Designing a nanobody against an mRNA interferase

A tyrosine sits on a loop of the target, an mRNA interferase, followed by a proline and a phenylalanine. These rings, with a nearby helix bearing valines and arginines, form the site for a nanobody binder. Every structure and outcome here is predicted, and none comes from measurement.

Target sequence: MVGGGVRRGKVYWANLEPVIGSEQGGRRPVLVVQNDTGNRFAQHTIIAVITSNTDVAGYPFGVGLPSEMLGKPSAVNCSHVRTIDKRRLSGAPACMLDDATMRRVDVALRVSLGL

Starting nanobody: QVQLVESGGGLVQAGGSLRLSCAASGSTFTFDWMGWYRQAPGKQRDFLAVISIGGNAVYADSVKGRFTISRDNAKNTAYLQMNSLKVEDTAVYYCAAWTLGDKMNNYWGQGTQVTVSS

This is the structural model for those sequences.
């Protein structure tokens, strides 16, 4: 795997097709949220979808990202969490979120999952 | 129109307690979530707590064990009980509420000042 492998906090472009119903598809950035033990040993990982719909950042399950990170205003949508095969992740990681941002993601995931 | 109004802020000594209230008006519906944030001068707005319509709460690590969020759905009101207050809890505290119905909306109050003196 390029870039030292899949790790929690890395953002990749991913192809999310095929999908069913209201699932978010297409090629889009995703944030790896699976723990790194799972990332090391499994062929799959767990991601949260990143969207250009920045209204998401106004919700407790959303985390706004600076425009500079992906070249446009973006937000992590922790209400859209998927297990995916790592082969859906293409190229080197686009970026790595800092610890402060990942702590906000952690809270957003707890809100989404009721933990 | 929906308005959120915070109350209960003020000056309190470190180690003390304060109870914030957030009353909603202009709404005929119950919010899916209500929550509390704070912002100190020159800092980003920080998440503190959120509570679902069913009463499940999530807290930021920095306030877990000291702050308790609750809500009264009949009064469309949320509360934040703040105990063991520290000087670093000094901030403007904002109430927020969210709906997920036909149109997703978020609502924000104007904020109430909490100042913790040593």
């Amino acid at each position: 795997m390029v870039g030292g492998g899949v790790r929690r906090g890395k953002v990749y472009w991913a192809n999310l097709e095929p999908v069913i119903g209201s699932e978010q598809g297409g090629r889009r950035p995703v944030l790896v949220v699976q723990n790194d033990t799972g990332n090391r040993f499994a062929q799959h990982t767990i991601i949260a979808v990143i969207t250009s719909n920045t209204d998401v950042a106004g919700y407790p399950f959303g985390v706004g990202l600076p425009s500079e990170m992906l070249g446009k205003p973006s937000a992590v949508n922790c209400s859209h969490v998927r297990t995916i095969d790592k082969r859906r992740l293409s190229g080197a990681p686009a970026c790595m979120l800092d610890d402060a941002t990942m702590r906000r993601v952690d809270v957003a995931l707890r809100v989404s999952l009721g933990l | 129109q929906v308005q959120l109004v915070e109350s209960g802020g003020g000056l309190v000594q470190a180690g003390g307690s304060l109870r914030l209230s957030c009353a909603a008006s202009g709404s005929t519906f119950t919010f899916d979530w209500m929550g509390w944030y704070r912002q100190a001068p020159g800092k980003q707005r920080d998440f503190l707590a959120v509570i679902s319509i069913g009463g499940n709460a999530v807290y930021a690590d920095s306030v877990k064990g000291r702050f308790t969020i609750s809500r009264d759905n009949a009064k469309n009101t949320a509360y934040l009980q703040m105990n063991s207050l520290k000087v670093e809890d000094t901030a403007v505290y904002y109430c927020a509420a969210w709906t997920l119905g036909d149109k997703m909306n978020n609502y924000w109050g104007q904020g109430t000042q909490v100042t913790v003196s040593s």

Numbering is sequential along each chain, not an antibody scheme. At the start, the binder's CDR3 meets target G58, Y59 and P60, while CDR1 covers target P60 and F61. CDR2 and the framework face the helix, where binder D61 forms a salt bridge with target R110. Each mutant is made from the current lead, initially this nanobody, and replaces it only by ranking better.

What happens with W33→L and W98→L? In CDR1, W33 rests on target P60 and F61. In CDR3, W98 lies against target Y59 and P60 and hydrogen-bonds to the backbone of target G58.

Result: The mutant scores far below the current lead and cannot be placed reliably on the target. Two leucines may supply too little surface to replace both broad rings.

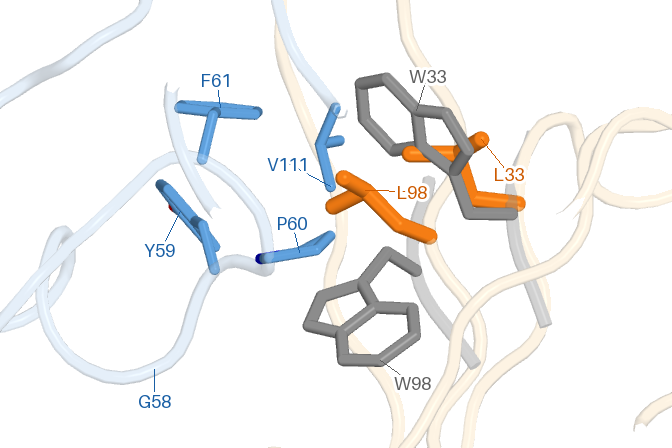
W33→L and W98→L, with old side chains gray, new ones orange, and target residues including Y59, P60 and F61 blue. In every panel, a dashed line is a polar contact in that particular model; some don't hold up in repeat predictions, and the text doesn't count them.

What if W33→L comes with T99→I instead? T99, in CDR3, only grazes target Y59.

Result: The pair is predicted to be harmless, but brings no gain and is dropped. L33 keeps target P60 and loses F61, while I99 makes no lasting contact. Since leucine is tolerated at 33 here, W98→L was probably the costly edit before.

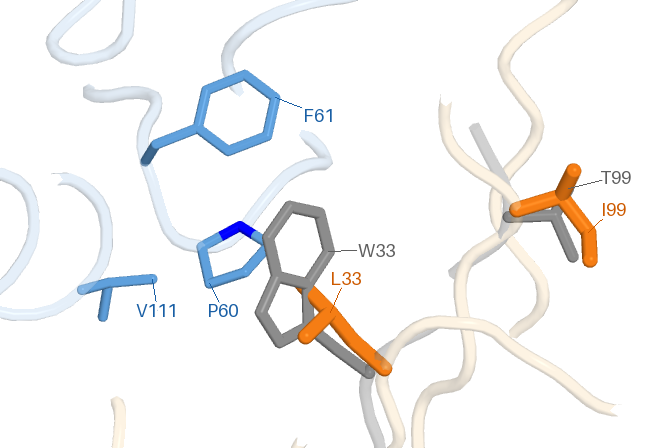
W33→L and T99→I with target P60, F61 and V111.

How do V58→Y and N106→S fare? V58, in CDR2, touches target R110 and V111, and N106, in CDR3, hydrogen-bonds to the backbone of target G58.

Result: The mutant ranks better and becomes the current lead. Y58 keeps both helix partners, while S106 just brushes target Y59. The pose shifts, bringing binder F47 onto target R104 and binder W108 onto target G58. Binder W33 leaves target F61, binder V50 leaves target V111, and binder Y59 loses a backbone hydrogen bond to target R110. Tyrosine plausibly covers the long arginine side chain better than valine, though either edit could contribute.

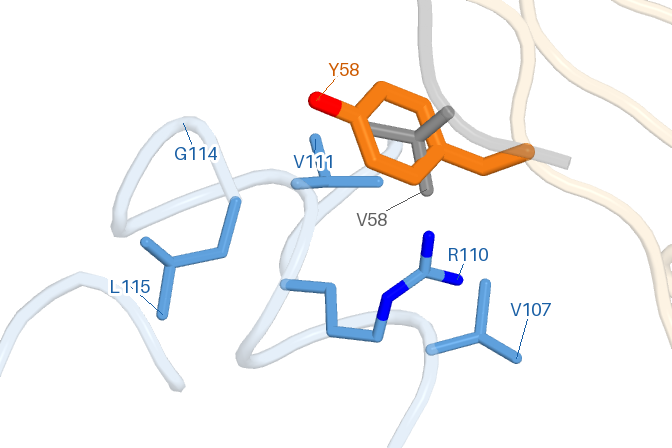
V58→Y beside target R110 and V111.

What comes of Y58→D and W98→D? Y58 lies against target R110 and V111, and W98 meets target G58, Y59 and P60.

Result: Predicted binding is far weaker, with no dependable pose. Aspartate might seem a partner for arginine, but short, charged side chains probably suit neither largely nonpolar contact.

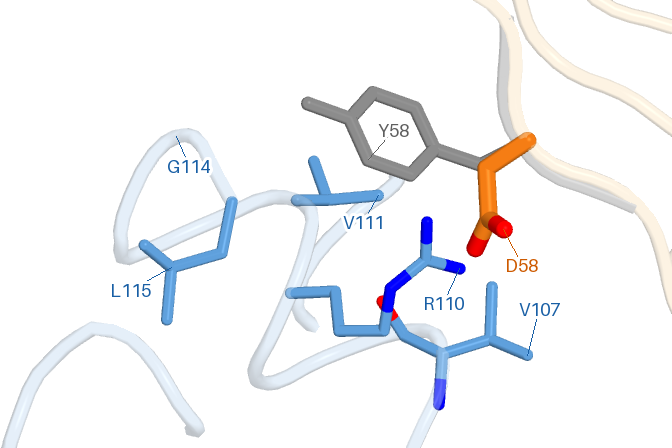
Y58→D laid onto the earlier pose, near target R110 and V111.

And G54→D with Y58→F? G54, in CDR2, has no regular partner, while Y58 sits on target R110 and V111.

Result: This mutant scores below the current lead. D54 stays out of contact, and F58 adds target G114. Binder M104 gains target P60, but binder F47 loses target R104. Either the missing hydroxyl or the loss of a flexible glycine could be responsible.

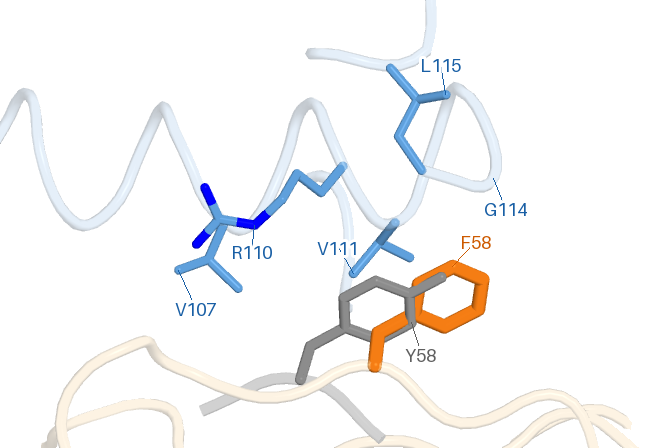
Y58→F with target R110, V111 and G114.

What about W33→F, Y58→F and S106→G together? W33 now touches target P60 and V111, Y58 covers target R110 and V111, and S106 skims target Y59.

Result: The mutant ranks far worse, and its placement is uncertain. Trimming two rings while loosening CDR3 may undermine the fit, but no single edit can be blamed.

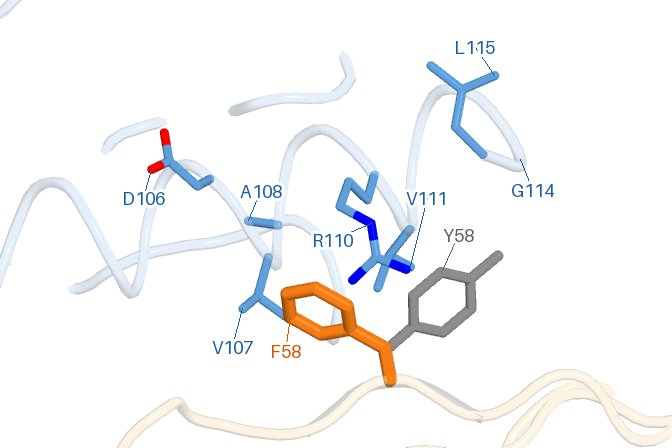
Y58→F laid onto the earlier pose, beside target V107, R110 and V111.

How does the interface respond to V50→W and Y58→I? V50, in CDR2, contacts target P60, and Y58 contacts target R110 and V111.

Result: Predicted binding is much weaker, and no convincing complex emerges. Tryptophan may crowd the proline, while isoleucine offers the helix no flat face.

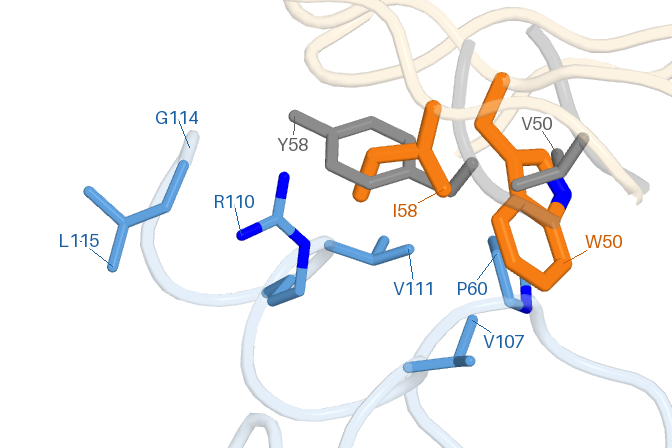
V50→W and Y58→I with target P60, R110 and V111.

What follows from W33→M and W98→F? W33 lies on target P60 and V111. W98 covers target Y59 and P60 and hydrogen-bonds to the backbone of target G58.

Result: The pair is predicted to be helpful, and both edits enter the current lead. M33 touches target V111, and F98 keeps target Y59 and P60 without the hydrogen bond. Binder L100 and S106 now settle against target Y59, with S106 adding a backbone hydrogen bond. The smaller side chains may let CDR3 close around that tyrosine.

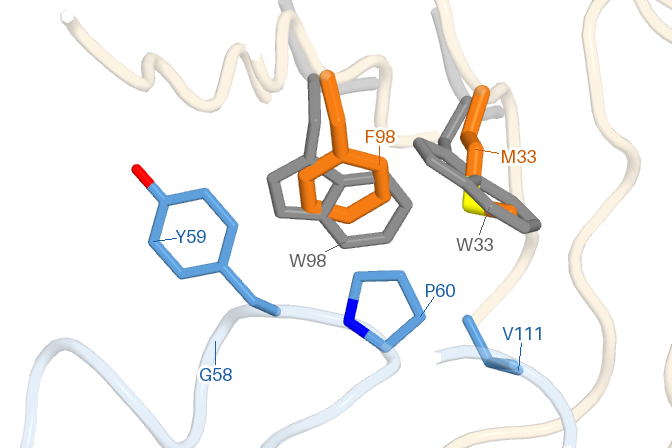
W33→M and W98→F with target Y59, P60 and V111.

What do L100→F and N105→K do in CDR3? L100 leans on target Y59, which N105 scarcely reaches.

Result: The mutant scores far below the current lead. F100 spans target Y59 and F61, and K105 gains a backbone hydrogen bond to target Y59 as binder S106 loses its own. That exchange may reflect a less favorable loop arrangement.

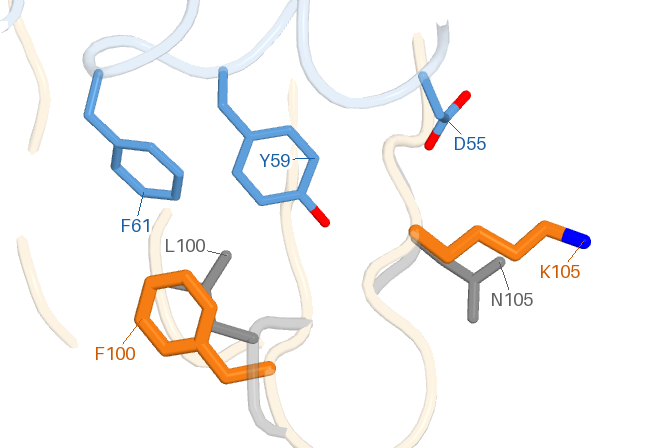
L100→F and N105→K near target Y59 and F61, with the old binder laid onto the new pose.

Suppose N105→K comes with A57→P and T99→S? Neither A57, in CDR2, nor T99 contacts the target steadily, and N105 grazes target Y59.

Result: The mutant ranks far worse. P57 has no partner, while S99 and K105 make backbone hydrogen bonds to target Y59. Binder S106 again loses its bond, binder M33 moves from helix to loop, and binder F47 leaves target V107. N105→K, shared with the previous mutant, is a suspect, though never tested alone.

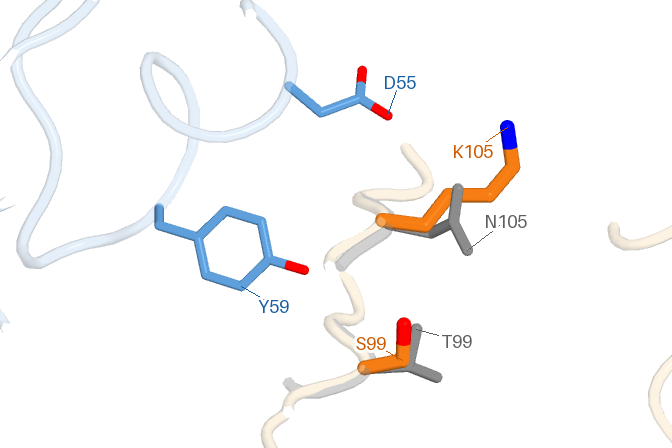
T99→S and N105→K near target D55 and Y59, with the old binder laid onto the new pose.

How does L100→F fare alongside S52→T and N56→K? L100 touches target Y59, while the two CDR2 residues have no steady partners.

Result: The mutant scores above the current lead and takes its place. F100 contacts target Y59 and F61, K56 lightly meets target G114 and L115, and T52 stays clear. This time binder S106 keeps its hydrogen bond. Added aromatic packing is a likely benefit, although the CDR2 edits may share the credit.

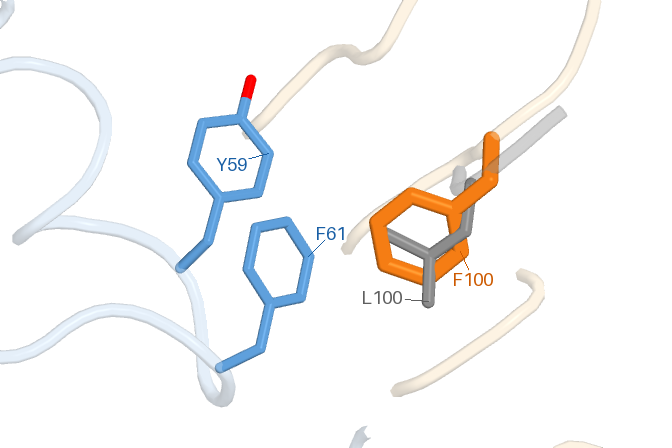
L100→F with target Y59 and F61.

What is the effect of V50→Y and F100→R? V50 sits against target P60, and F100 against target Y59 and F61.

Result: Predicted binding is far weaker, with no trustworthy pose. As with tryptophan, a large ring at 50 may not fit, and arginine brings charge to an aromatic patch.

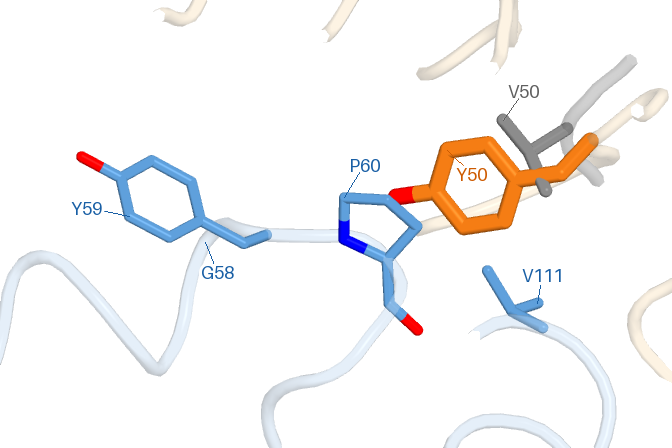
V50→Y near target P60 and V111.

Where do M33→G, I53→S and F98→N lead? M33 touches target V111, I53 in CDR2 has no stable contact, and F98 covers target Y59 and P60.

Result: The mutant ranks worse. G33 and S53 make no lasting contact. N98 keeps target Y59 and, like binder S106, hydrogen-bonds to the backbone of target G58, while binder F100 takes up target P60. The new polar bonds apparently do not repay the lost nonpolar surface.

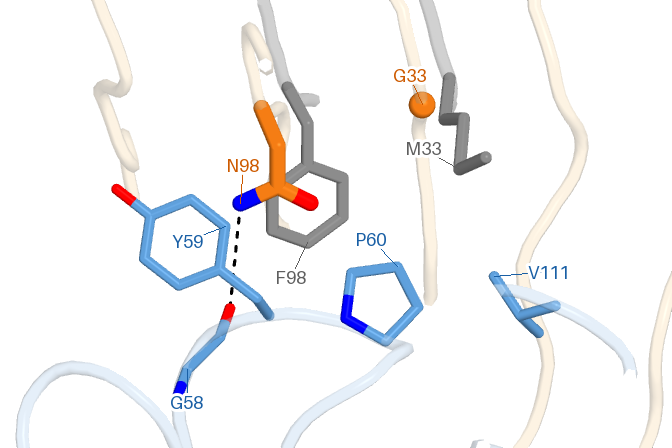
M33→G and F98→N with target G58, Y59, P60 and V111.

What happens with Y58→I and F98→L? Y58 rests on target R110 and V111, and F98 on target Y59 and P60.

Result: The pair is predicted to be very harmful, leaving the binder's position unresolved. Both replacements are hydrophobic, which suggests that ring shape or size matters at one or both positions.

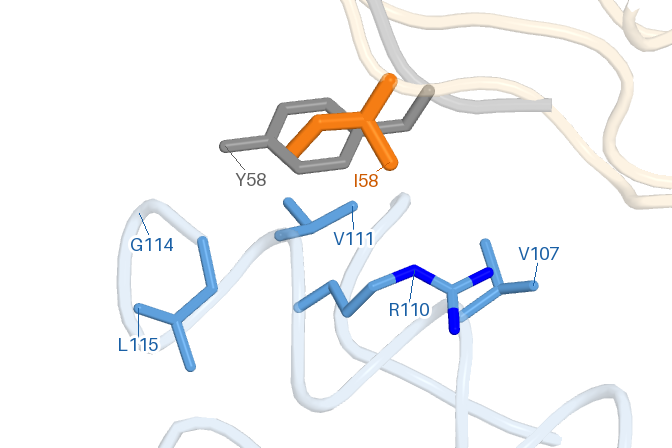
Y58→I beside target R110 and V111.

How about V50→I with Y58→F? One adds a carbon against target P60, and the other removes a hydroxyl from the ring on target R110 and V111.

Result: The mutant scores far below the current lead. I50 gains target V111 and F58 gains target G114, but target Y59 loses both its contact with binder F100 and its hydrogen bond with binder S106. Small changes in CDR2 seem able to unsettle CDR3.

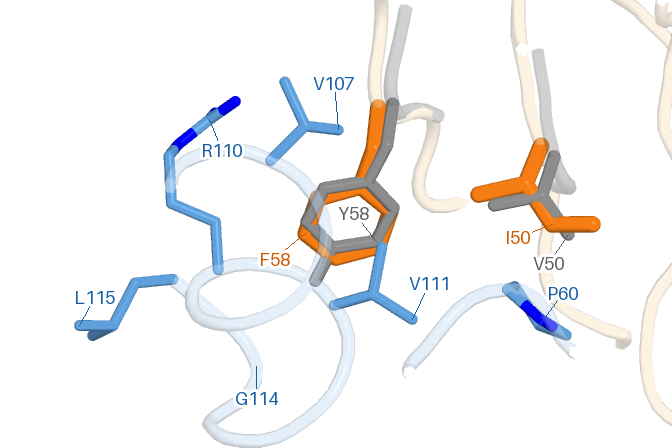
V50→I and Y58→F with target P60, R110, V111 and G114.

What if a hydroxyl changes rings, through Y58→F and F100→Y? Y58 meets target R110 and V111, and F100 meets target Y59 and F61.

Result: Predicted binding is weaker. F58 keeps its partners, but Y100 disengages and binder S106 lets go of target Y59, as binder M33 and F47 move onto target P60. A hydroxyl at 100 may fit poorly, though every mutant carrying F58 has also lost ground.

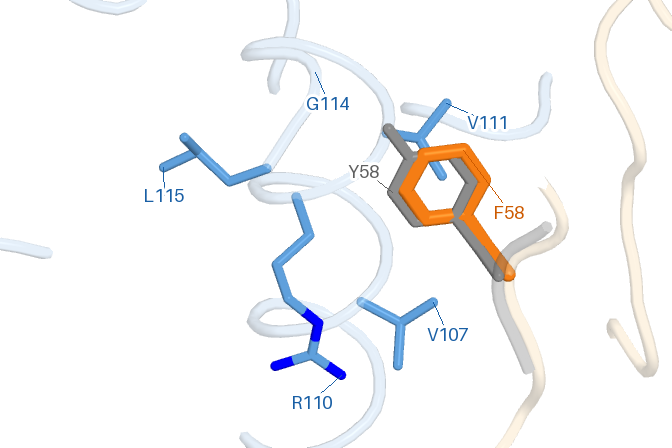
Y58→F near target R110 and V111.

What do Y58→V and F98→Q bring? The first restores the starting residue at target R110 and V111, and the second replaces the ring on target Y59 and P60.

Result: The mutant ranks far worse. V58 holds only target V111, and Q98 only target P60. Target Y59 also loses binder F100 and its hydrogen bond with binder S106. Thinner coverage of both helix and loop is the probable cause.

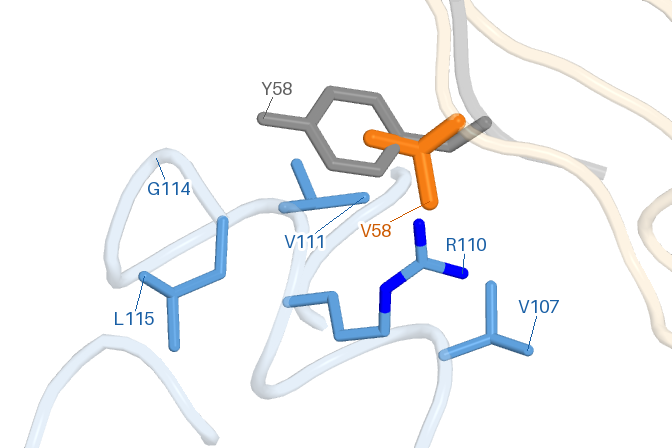
Y58→V with target R110 and V111.

How do K56→R, N105→H and S106→T compare? K56 brushes target G114 and L115. N105 grazes target Y59, which S106 holds through packing and a backbone hydrogen bond.

Result: Together they are predicted to be harmful. R56 hydrogen-bonds to the backbones of target G114 and L115 but approaches the like-charged target R110. H105 has no steady contact, T106 only skims the loop, and binder F100 leaves target Y59. Repulsion and a looser CDR3 may outweigh the new bonds.

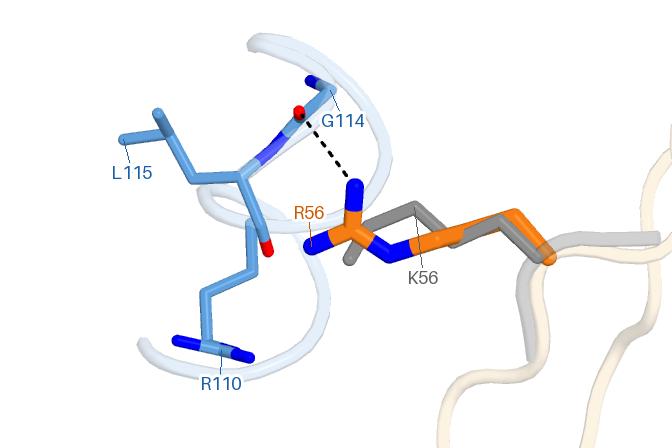
K56→R with target R110, G114 and L115.

What comes of Y58→G and Y59→F in the binder's CDR2? Y58 lies on target R110 and V111, while binder Y59 hardly reaches target V107.

Result: Predicted binding is far weaker, and no reliable pose is found. Removing the whole side chain at 58 is the likelier cause, though the edits are not separated.

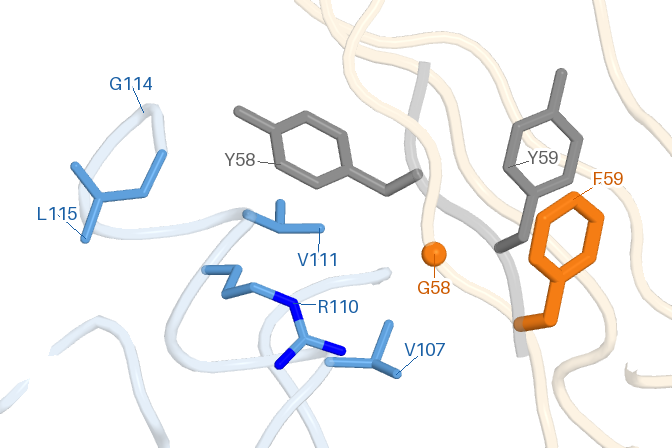
Binder edits Y58→G and Y59→F near target V107, R110 and V111.

The best design overall carries W33→M, S52→T, N56→K, V58→Y, W98→F, L100→F and N106→S. It ranks far better than the start, and its interface is predicted with confidence.

Final nanobody: QVQLVESGGGLVQAGGSLRLSCAASGSTFTFDMMGWYRQAPGKQRDFLAVITIGGKAYYADSVKGRFTISRDNAKNTAYLQMNSLKVEDTAVYYCAAFTFGDKMNSYWGQGTQVTVSS

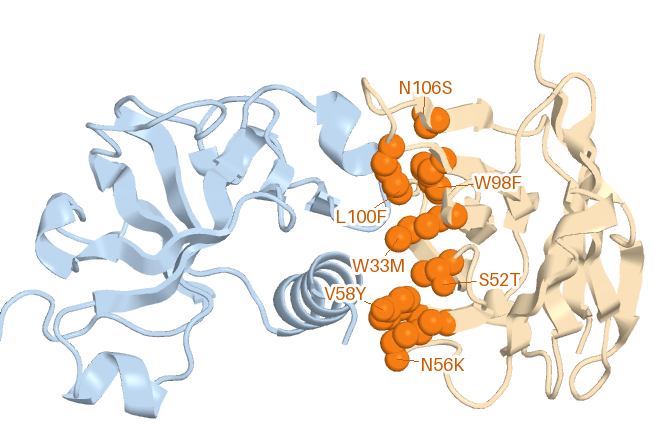
The final complex, with the target pale blue, the binder pale orange, and side chains that differ from the start as orange spheres.

The predictions favor a binder that surrounds target Y59 and its loop. Binder F98 covers target Y59 and P60, while binder F100 and M104 cover target Y59 and F61. Binder M104 and S106 make backbone hydrogen bonds to that tyrosine, and binder W108 rests on target G58. A compact valine at binder position 50 suits target P60.

On the helix, they favor tyrosine at binder position 58, against target R110 and V111. Nonpolar support comes from binder M33 on target V111 and binder F47 on target V107, while the acidic binder D61 now pairs with target R103.

Because edits always come in groups, the cautions are inferences. The predictions argue against giving up the tyrosine at 58 or the aromatic ring at 98, enlarging 50, making 100 more polar, or placing lysine at 105. New contacts elsewhere do not appear to compensate for loosening the hold on target Y59.